# Minibinder mutations against a phosphomevalonate dehydratase small subunit-like protein

The target was the phosphomevalonate dehydratase small subunit-like domain-containing protein from a Thermoprotei archaeon.

Target sequence: MTLVFKARRVFGKDAEGVALISTPLSPLGDIDPESGVVKARDSPAYGERLAGRVLVMRYMKGSTVGTYVLYALGRRGAAPRAIVVERPDPVLVSGCVLGGITLAYGVEQGFFEVVRSGMRIRVSVSTQSVSILDF

Starting binder: NKKKREKYIKEIKQALKPLDFMQKFVKDDPDQQFRIEFLKKFLKKFEKKLKKGEEDERVEELIEAVALYYEQFKKKRR

Co-folded model of the target and the binder:
Amino acid sequence: MTLVFKARRVFGKDAEGVALISTPLSPLGDIDPESGVVKARDSPAYGERLAGRVLVMRYMKGSTVGTYVLYALGRRGAAPRAIVVERPDPVLVSGCVLGGITLAYGVEQGFFEVVRSGMRIRVSVSTQSVSILDF
Amino acid sequence: NKKKREKYIKEIKQALKPLDFMQKFVKDDPDQQFRIEFLKKFLKKFEKKLKKGEEDERVEELIEAVALYYEQFKKKRR
Repeated sequence: MTLVFKARRVFGKDAEGVALISTPLSPLGDIDPESGVVKARDSPAYGERLAGRVLVMRYMKGSTVGTYVLYALGRRGAAPRAIVVERPDPVLVSGCVLGGITLAYGVEQGFFEVVRSGMRIRVSVSTQSVSILDF
Repeated sequence: NKKKREKYIKEIKQALKPLDFMQKFVKDDPDQQFRIEFLKKFLKKFEKKLKKGEEDERVEELIEAVALYYEQFKKKRR
């Protein structure tokens, strides 16, 4: 069964990957900028690689240099395929633009209540939505 | 097309203005100074590409990010 949730905005390329649920991350300090491994010890995503995944968090923690970190991750092939958030942030938006990372923001609250790590997620630019494919 | 590129060039120039303005008020915040300079650098890179006839719809999203930043800046000053 496929569950579909609307987003306020989706940009980038259509993306599909396995969901990696995390607490809010700060790119500086919570993500290894070379490997794309989550370093936040109290996150359920601790130790996981972002590359190839759809990173799901309610919002990104504030970091004025986070745009550069996201950009660098994209250049190194260590960025997630997509990031899905409830609340946008200008650092996140600009970092995803410059890093070539698909971003869905303003996604309906219900998505965050039902999504779990390991579920297959589709992020669609054309339909401005995020879907759980194997629900 | 040429009209869309000219529109984006104008919008980039407009987005640079609030960045210049904010930069004056965050002189003692090196992280915000770096963020502003980084955004300005990429806006200028996109402007050059547009003038050469290249199009990239991501320019619109970067302009929106600057607008979100400026709105946050104004709220904190109120």

All structures and changes in binding described here were predicted by computation, and none was measured.

## Helix 2 and the binder's C-terminal end

In round 1, mutating the binder's phenylalanine 38 to methionine compromised predicted affinity. Phe38, in helix 2, had rested against the target's Thr67, Tyr68, Tyr71 and Leu98, whereas the methionine version could not be placed reliably on the target. Methionine is hydrophobic too, so the likely problem was shape: a flexible chain is a poor substitute for a flat ring among tyrosines.

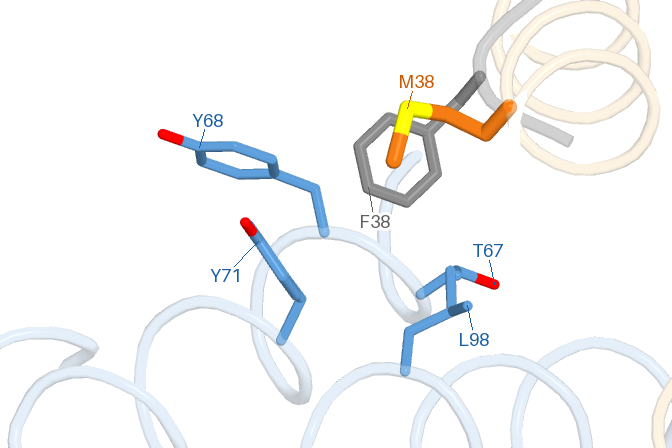
Phenylalanine 38 to methionine beside Thr67, Tyr68, Tyr71 and Leu98, with the old side chain gray, the new one orange and target residues blue. In every panel, a dashed line is a polar contact in that particular model; the description keeps to bonds found in a majority of the models.

Round 2, lysine 75 to glutamate, left computed affinity about as it was. Neither side chain made lasting contact with the target from this spot late in helix 3, which probably explains why reversing the charge mattered so little. Lys75 stayed.

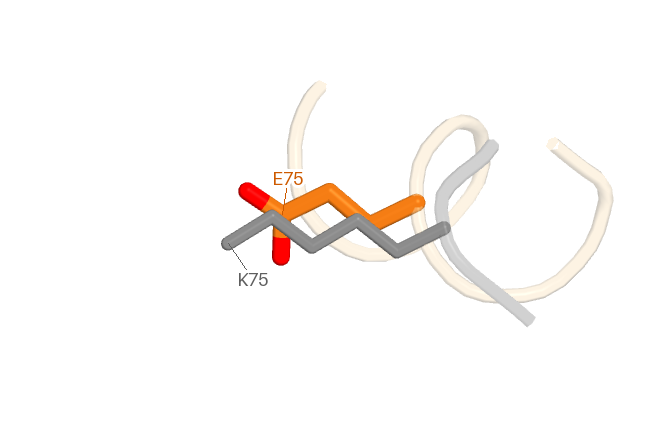
Lysine 75 to glutamate, with no target residue near enough to draw.

## Helix 2 around the target's Thr64

Per the model, binding moved downward in round 3, after arginine 35 to valine. The binder's Arg35 had lain against the target's Thr64 and Val91, and with valine the complex became uncertain. Valine is short, branches close to the backbone and has no polar tip, so it may have lacked the reach or the chemistry for this spot. It also favors helices less than arginine does.

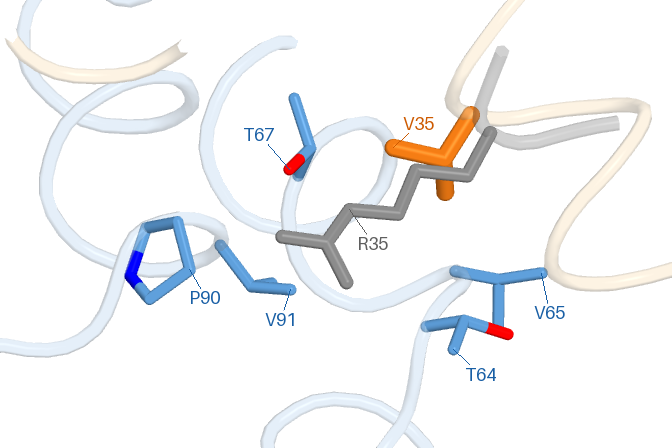
Arginine 35 to valine near the target's Thr64, Thr67 and Val91.

In round 4, glutamine 32 to leucine shifted predicted binding unfavorably. The binder's Gln32 had only grazed the target's Thr64, yet the leucine variant had no dependable docked arrangement. So marginal a contact did not explain the loss, and the starting design remained the baseline.

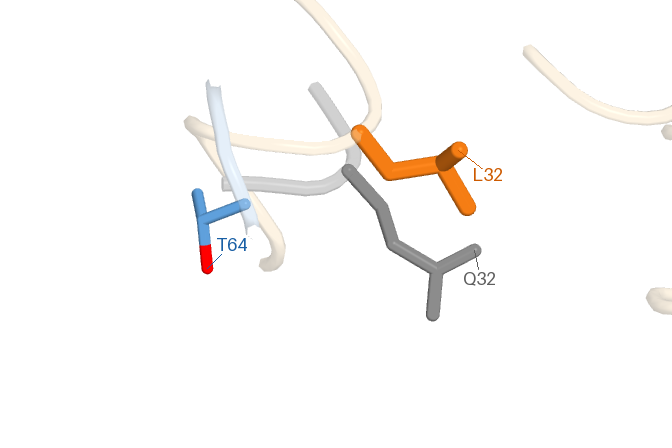
Glutamine 32 to leucine next to the target's Thr64.

Round 5 tried aspartate 31 to glutamate, and here's the deal: the variant was predicted to bind about the same. Asp31 had leaned on the target's Thr64, while the longer glutamate hydrogen-bonded to it and reached Val65. Elsewhere, the binder's Phe34 lost touch with Val65, and its Phe46 with the target's Leu98. The gains and losses may have cancelled, and the mutation was not kept.

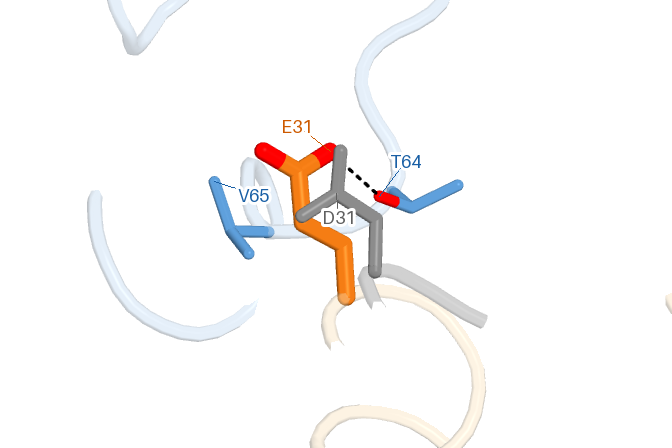
Aspartate 31 to glutamate by the target's Thr64 and Val65.

In round 6, the aspartate 31 to alanine mutation boosted predicted affinity. Alanine sat against the target's Thr64 just as aspartate had, so no new contact accounted for the gain. My reading is that an acid of either length paid for being partly shielded from water, while a small, neutral, helix-friendly residue made the contact more cheaply. The Ala31 design became the baseline.

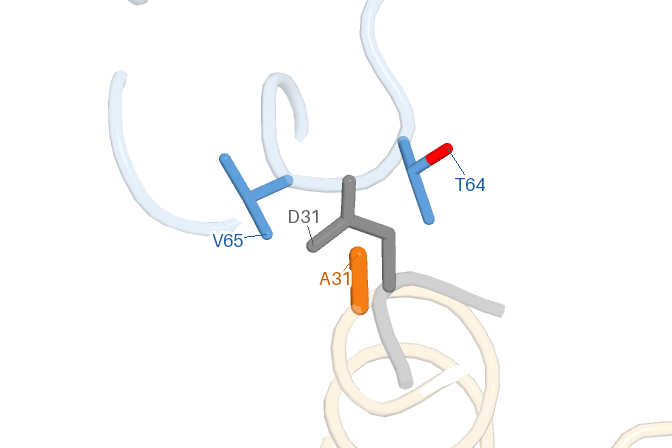
Aspartate 31 to alanine by the target's Thr64 and Val65.

## The aromatic face of helix 2, and helix 1

Round 7 repeated phenylalanine 38 to methionine, now alongside Ala31, and it weakened computed affinity sharply. In the baseline, the ring still met the target's Thr67, Tyr68, Tyr71 and Leu98, and methionine again left the binder without a convincing placement. The improvement at position 31 had evidently not made the ring dispensable.

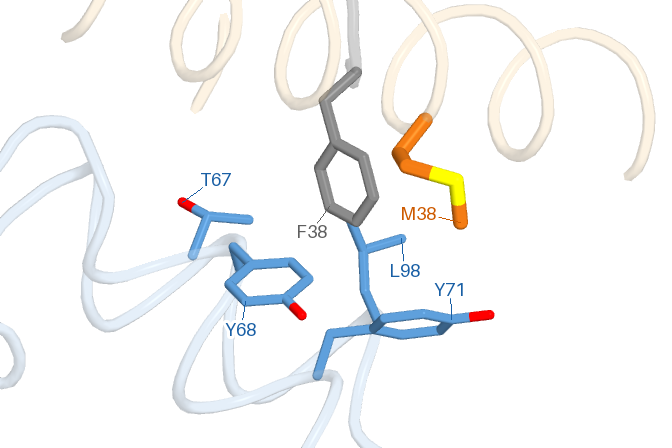
Phenylalanine 38 to methionine in the Ala31 binder, with the target's Thr67, Tyr68, Tyr71 and Leu98.

After alanine 15 to leucine in round 8, modelled binding went down. Ala15, in the binder's helix 1, had no persistent contact with the target, and the leucine version yielded no trustworthy complex. The interface contacts offered no explanation, though a bulkier side chain could have disturbed how the binder's own helices fit together.

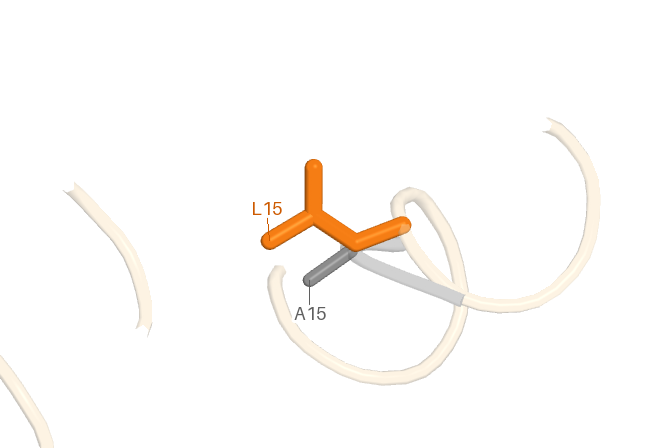
Alanine 15 to leucine, with no target residue close enough to show.

In round 9, placing phenylalanine 42 to tyrosine in the baseline moved predicted binding the wrong way. Phe42, a helical turn beyond Phe38, had nestled against the target's Tyr71 and Leu98. With tyrosine, the binder's position became doubtful. The only chemical difference is a hydroxyl, which may have been crowded or left without a hydrogen-bond partner in these greasy surroundings.

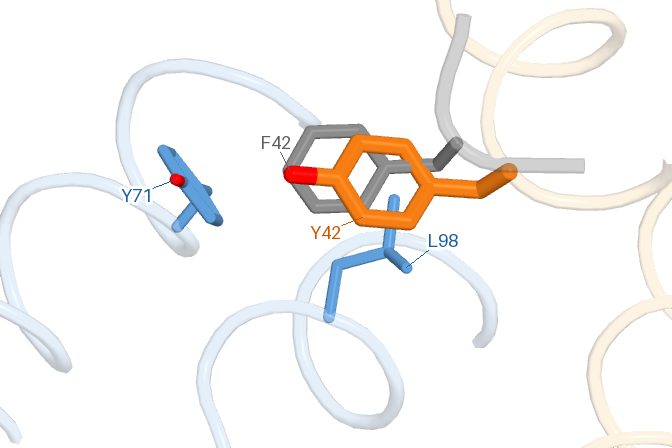
Phenylalanine 42 to tyrosine against the target's Tyr71 and Leu98.

The round 10 variant, phenylalanine 38 to asparagine, was expected to bind far worse. The ring's contacts with the target's Thr67, Tyr68, Tyr71 and Leu98 gave way to an unresolved docking. Asparagine is small and polar, so it presumably missed both the shape that methionine lacked and the hydrophobicity that methionine retained. Ala31 was still the only mutation carried forward.

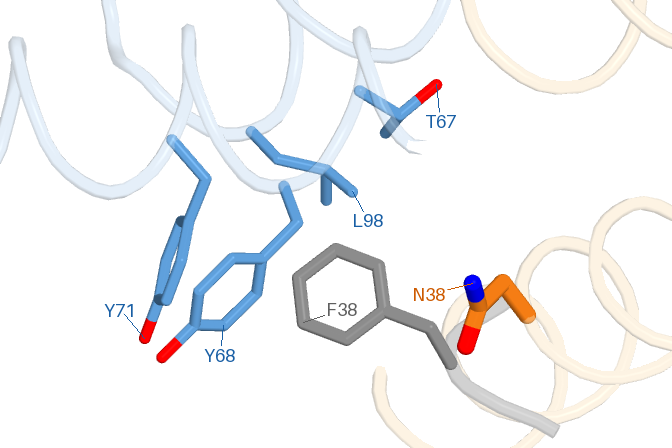
Phenylalanine 38 to asparagine facing the target's Thr67, Tyr68, Tyr71 and Leu98.

## Helices 2 and 3 around the target's Ser94

In round 11, the leucine 62 to methionine mutation largely spared predicted affinity. Leu62, in the binder's helix 3, had touched the target's Ser94 and Leu98. Methionine kept both and added Val97, but the binder's Arg58 lost its hydrogen bond to the Val97 backbone. The position seemed to accept either aliphatic side chain, and leucine stayed.

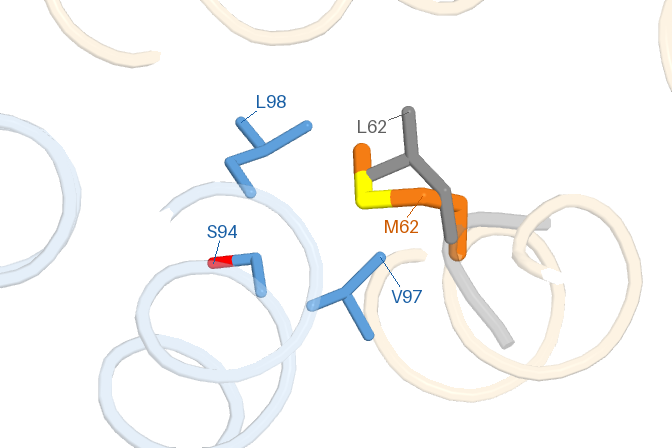
Leucine 62 to methionine near the target's Ser94, Val97 and Leu98.

Round 12, arginine 35 to glutamine, improved computed affinity greatly. In this baseline Arg35 had simply rested on the target's Thr64, whereas Gln35 hydrogen-bonded to the target's Thr67 and Ser94. The binder's Glu64 also gained a salt bridge to the target's Arg9, although the bond from binder Arg58 to the Val97 backbone disappeared.

Glutamine's amide can both donate and accept hydrogen bonds, and its length apparently suited those hydroxyl-bearing partners. That would also fit round 3, since valine's side chain can do neither. The design with Ala31 and Gln35 became the baseline.

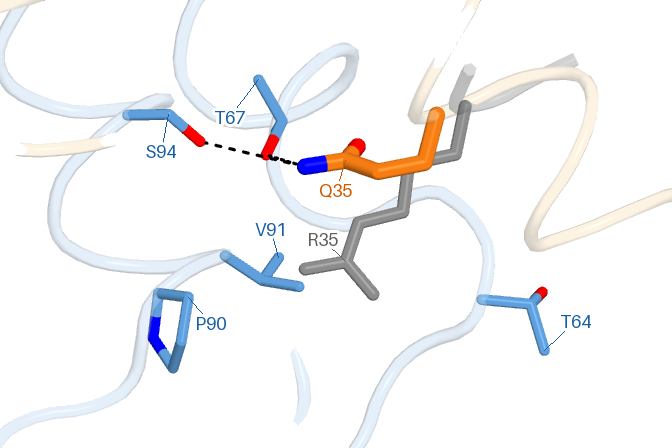
Arginine 35 to glutamine among the target's Thr64, Thr67, Val91 and Ser94.

## The patch around the target's Tyr71 and Leu98

In round 13, phenylalanine 38 to aspartate sent modelled binding steeply downward. Aspartate held none of the ring's contacts with the target's Thr67, Tyr68, Tyr71 and Leu98. Its neighbors let go too: binder Phe34 left Tyr68, Phe42 left Tyr71, and Gln35 lost its bond to Thr67.

The binder's Glu60 and Glu64 picked up salt bridges to the target's Arg9 and Arg8, respectively, and its Leu62 met the target's Ser94, but these did not compensate. A short, charged group on a hydrophobic patch seemed to loosen much of helix 2's grip.

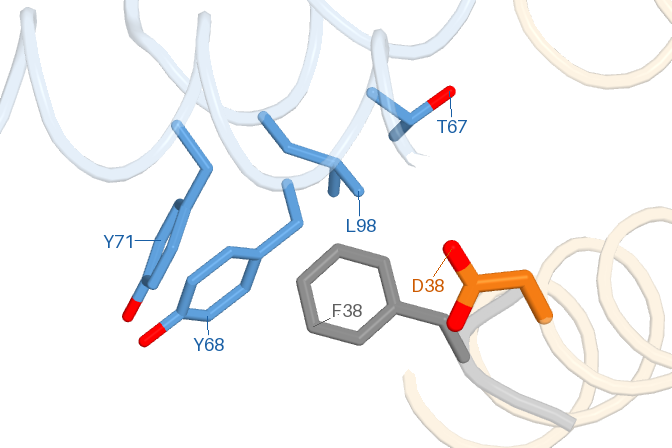
Phenylalanine 38 to aspartate opposite the target's Thr67, Tyr68, Tyr71 and Leu98.

Phenylalanine 38 to lysine, placed in the baseline for round 14, shifted predicted binding very unfavorably. Where the ring had covered the target's Thr67, Tyr68, Tyr71 and Leu98, lysine produced no credible bound structure. With both charges, a neutral amide and a flexible hydrophobic chain all faring badly, the simplest inference was that this patch preferred a broad, nonpolar ring.

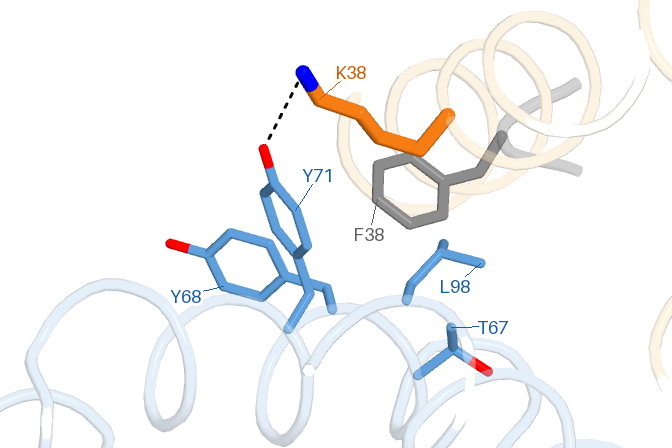
Phenylalanine 38 to lysine alongside the target's Thr67, Tyr68, Tyr71 and Leu98.

As for round 15, the phenylalanine 46 to leucine variant was predicted to bind much worse. Phe46, farther along helix 2, had reached the target's Leu98, and leucine no longer did so consistently. The binder's Leu62 gained contact with the target's Ser94, but its Glu64 lost the salt bridge to the target's Arg9. Leucine was probably too short to span the gap, and Phe46 stayed.

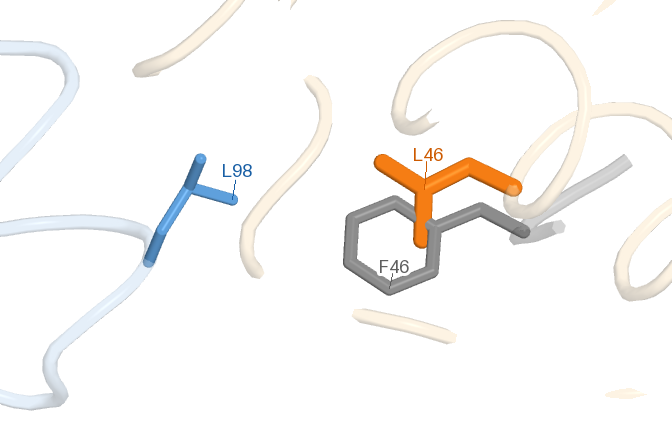
Phenylalanine 46 to leucine near the target's Leu98.

## Helix 3 at the target's Arg9 and Phe11

In round 16, the glutamate 61 to aspartate mutation strongly boosted predicted affinity. In the baseline, the binder's Glu61 had lain against the target's Phe11 and Val97 and hydrogen-bonded to the Gly12 backbone. Aspartate preserved all of that and formed a salt bridge with the target's Arg9, a pairing Glu61 had made in the starting design but lacked in this baseline. The binder's Gln35 also settled against the target's Thr64.

The charge was unchanged, so geometry was the likely cause: the shorter acid seemed able to satisfy Arg9 and the Gly12 backbone at once. Asp61 was kept.

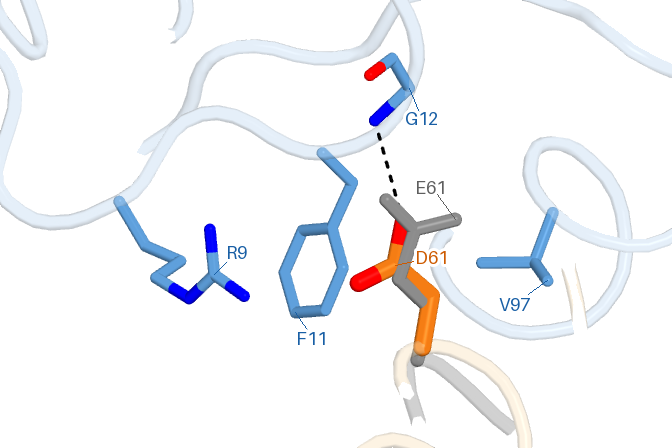
Glutamate 61 to aspartate with the target's Arg9, Phe11, Gly12 and Val97.

## What the target wants from a binder

The best design combined aspartate 31 to alanine, arginine 35 to glutamine and glutamate 61 to aspartate. It was predicted to bind far better than the starting design, with a confidently modelled interface.

Best binder: NKKKREKYIKEIKQALKPLDFMQKFVKDDPAQQFQIEFLKKFLKKFEKKLKKGEEDERVEDLIEAVALYYEQFKKKRR

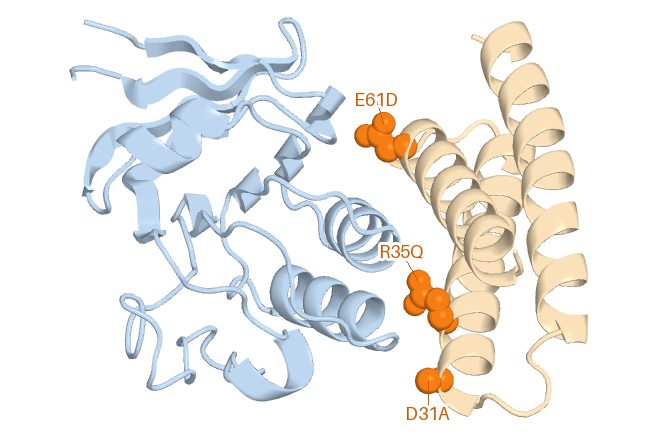
The whole final complex, with the target pale blue, the binder pale orange and the side chains that differ from the start as orange spheres.

The predictions favored phenylalanines at binder positions 38, 42 and 46, covering the target's Tyr68, Tyr71 and Leu98 between them. Around that core, they favored a small neutral residue at 31 against the target's Thr64 and an amide at 35 for its Thr67 and Ser94. On helix 3, they favored a short acid at 61 for the target's Arg9 and Gly12 backbone, while either leucine or methionine served at 62.

Other binder residues contributed to the modelled interface but were never varied. Phe34 met the target's Tyr68, Glu57 paired with its Lys13, Arg58 lay along its Val97 and Leu98, and Glu64 paired with its Arg9. Ala65, Leu68, Tyr69 and Gln72 together covered the target's Pro90, Val93 and Ser94.

The predictions argued against charged, polar or flexible replacements for the ring at 38, a hydroxyl at 42, a shorter side chain at 46 and valine at 35. Leucine at 15 or 32 was also disfavored, for less clear reasons. Extra contacts alone were a poor guide, as Glu31 and Met62 each added some without improving predicted binding.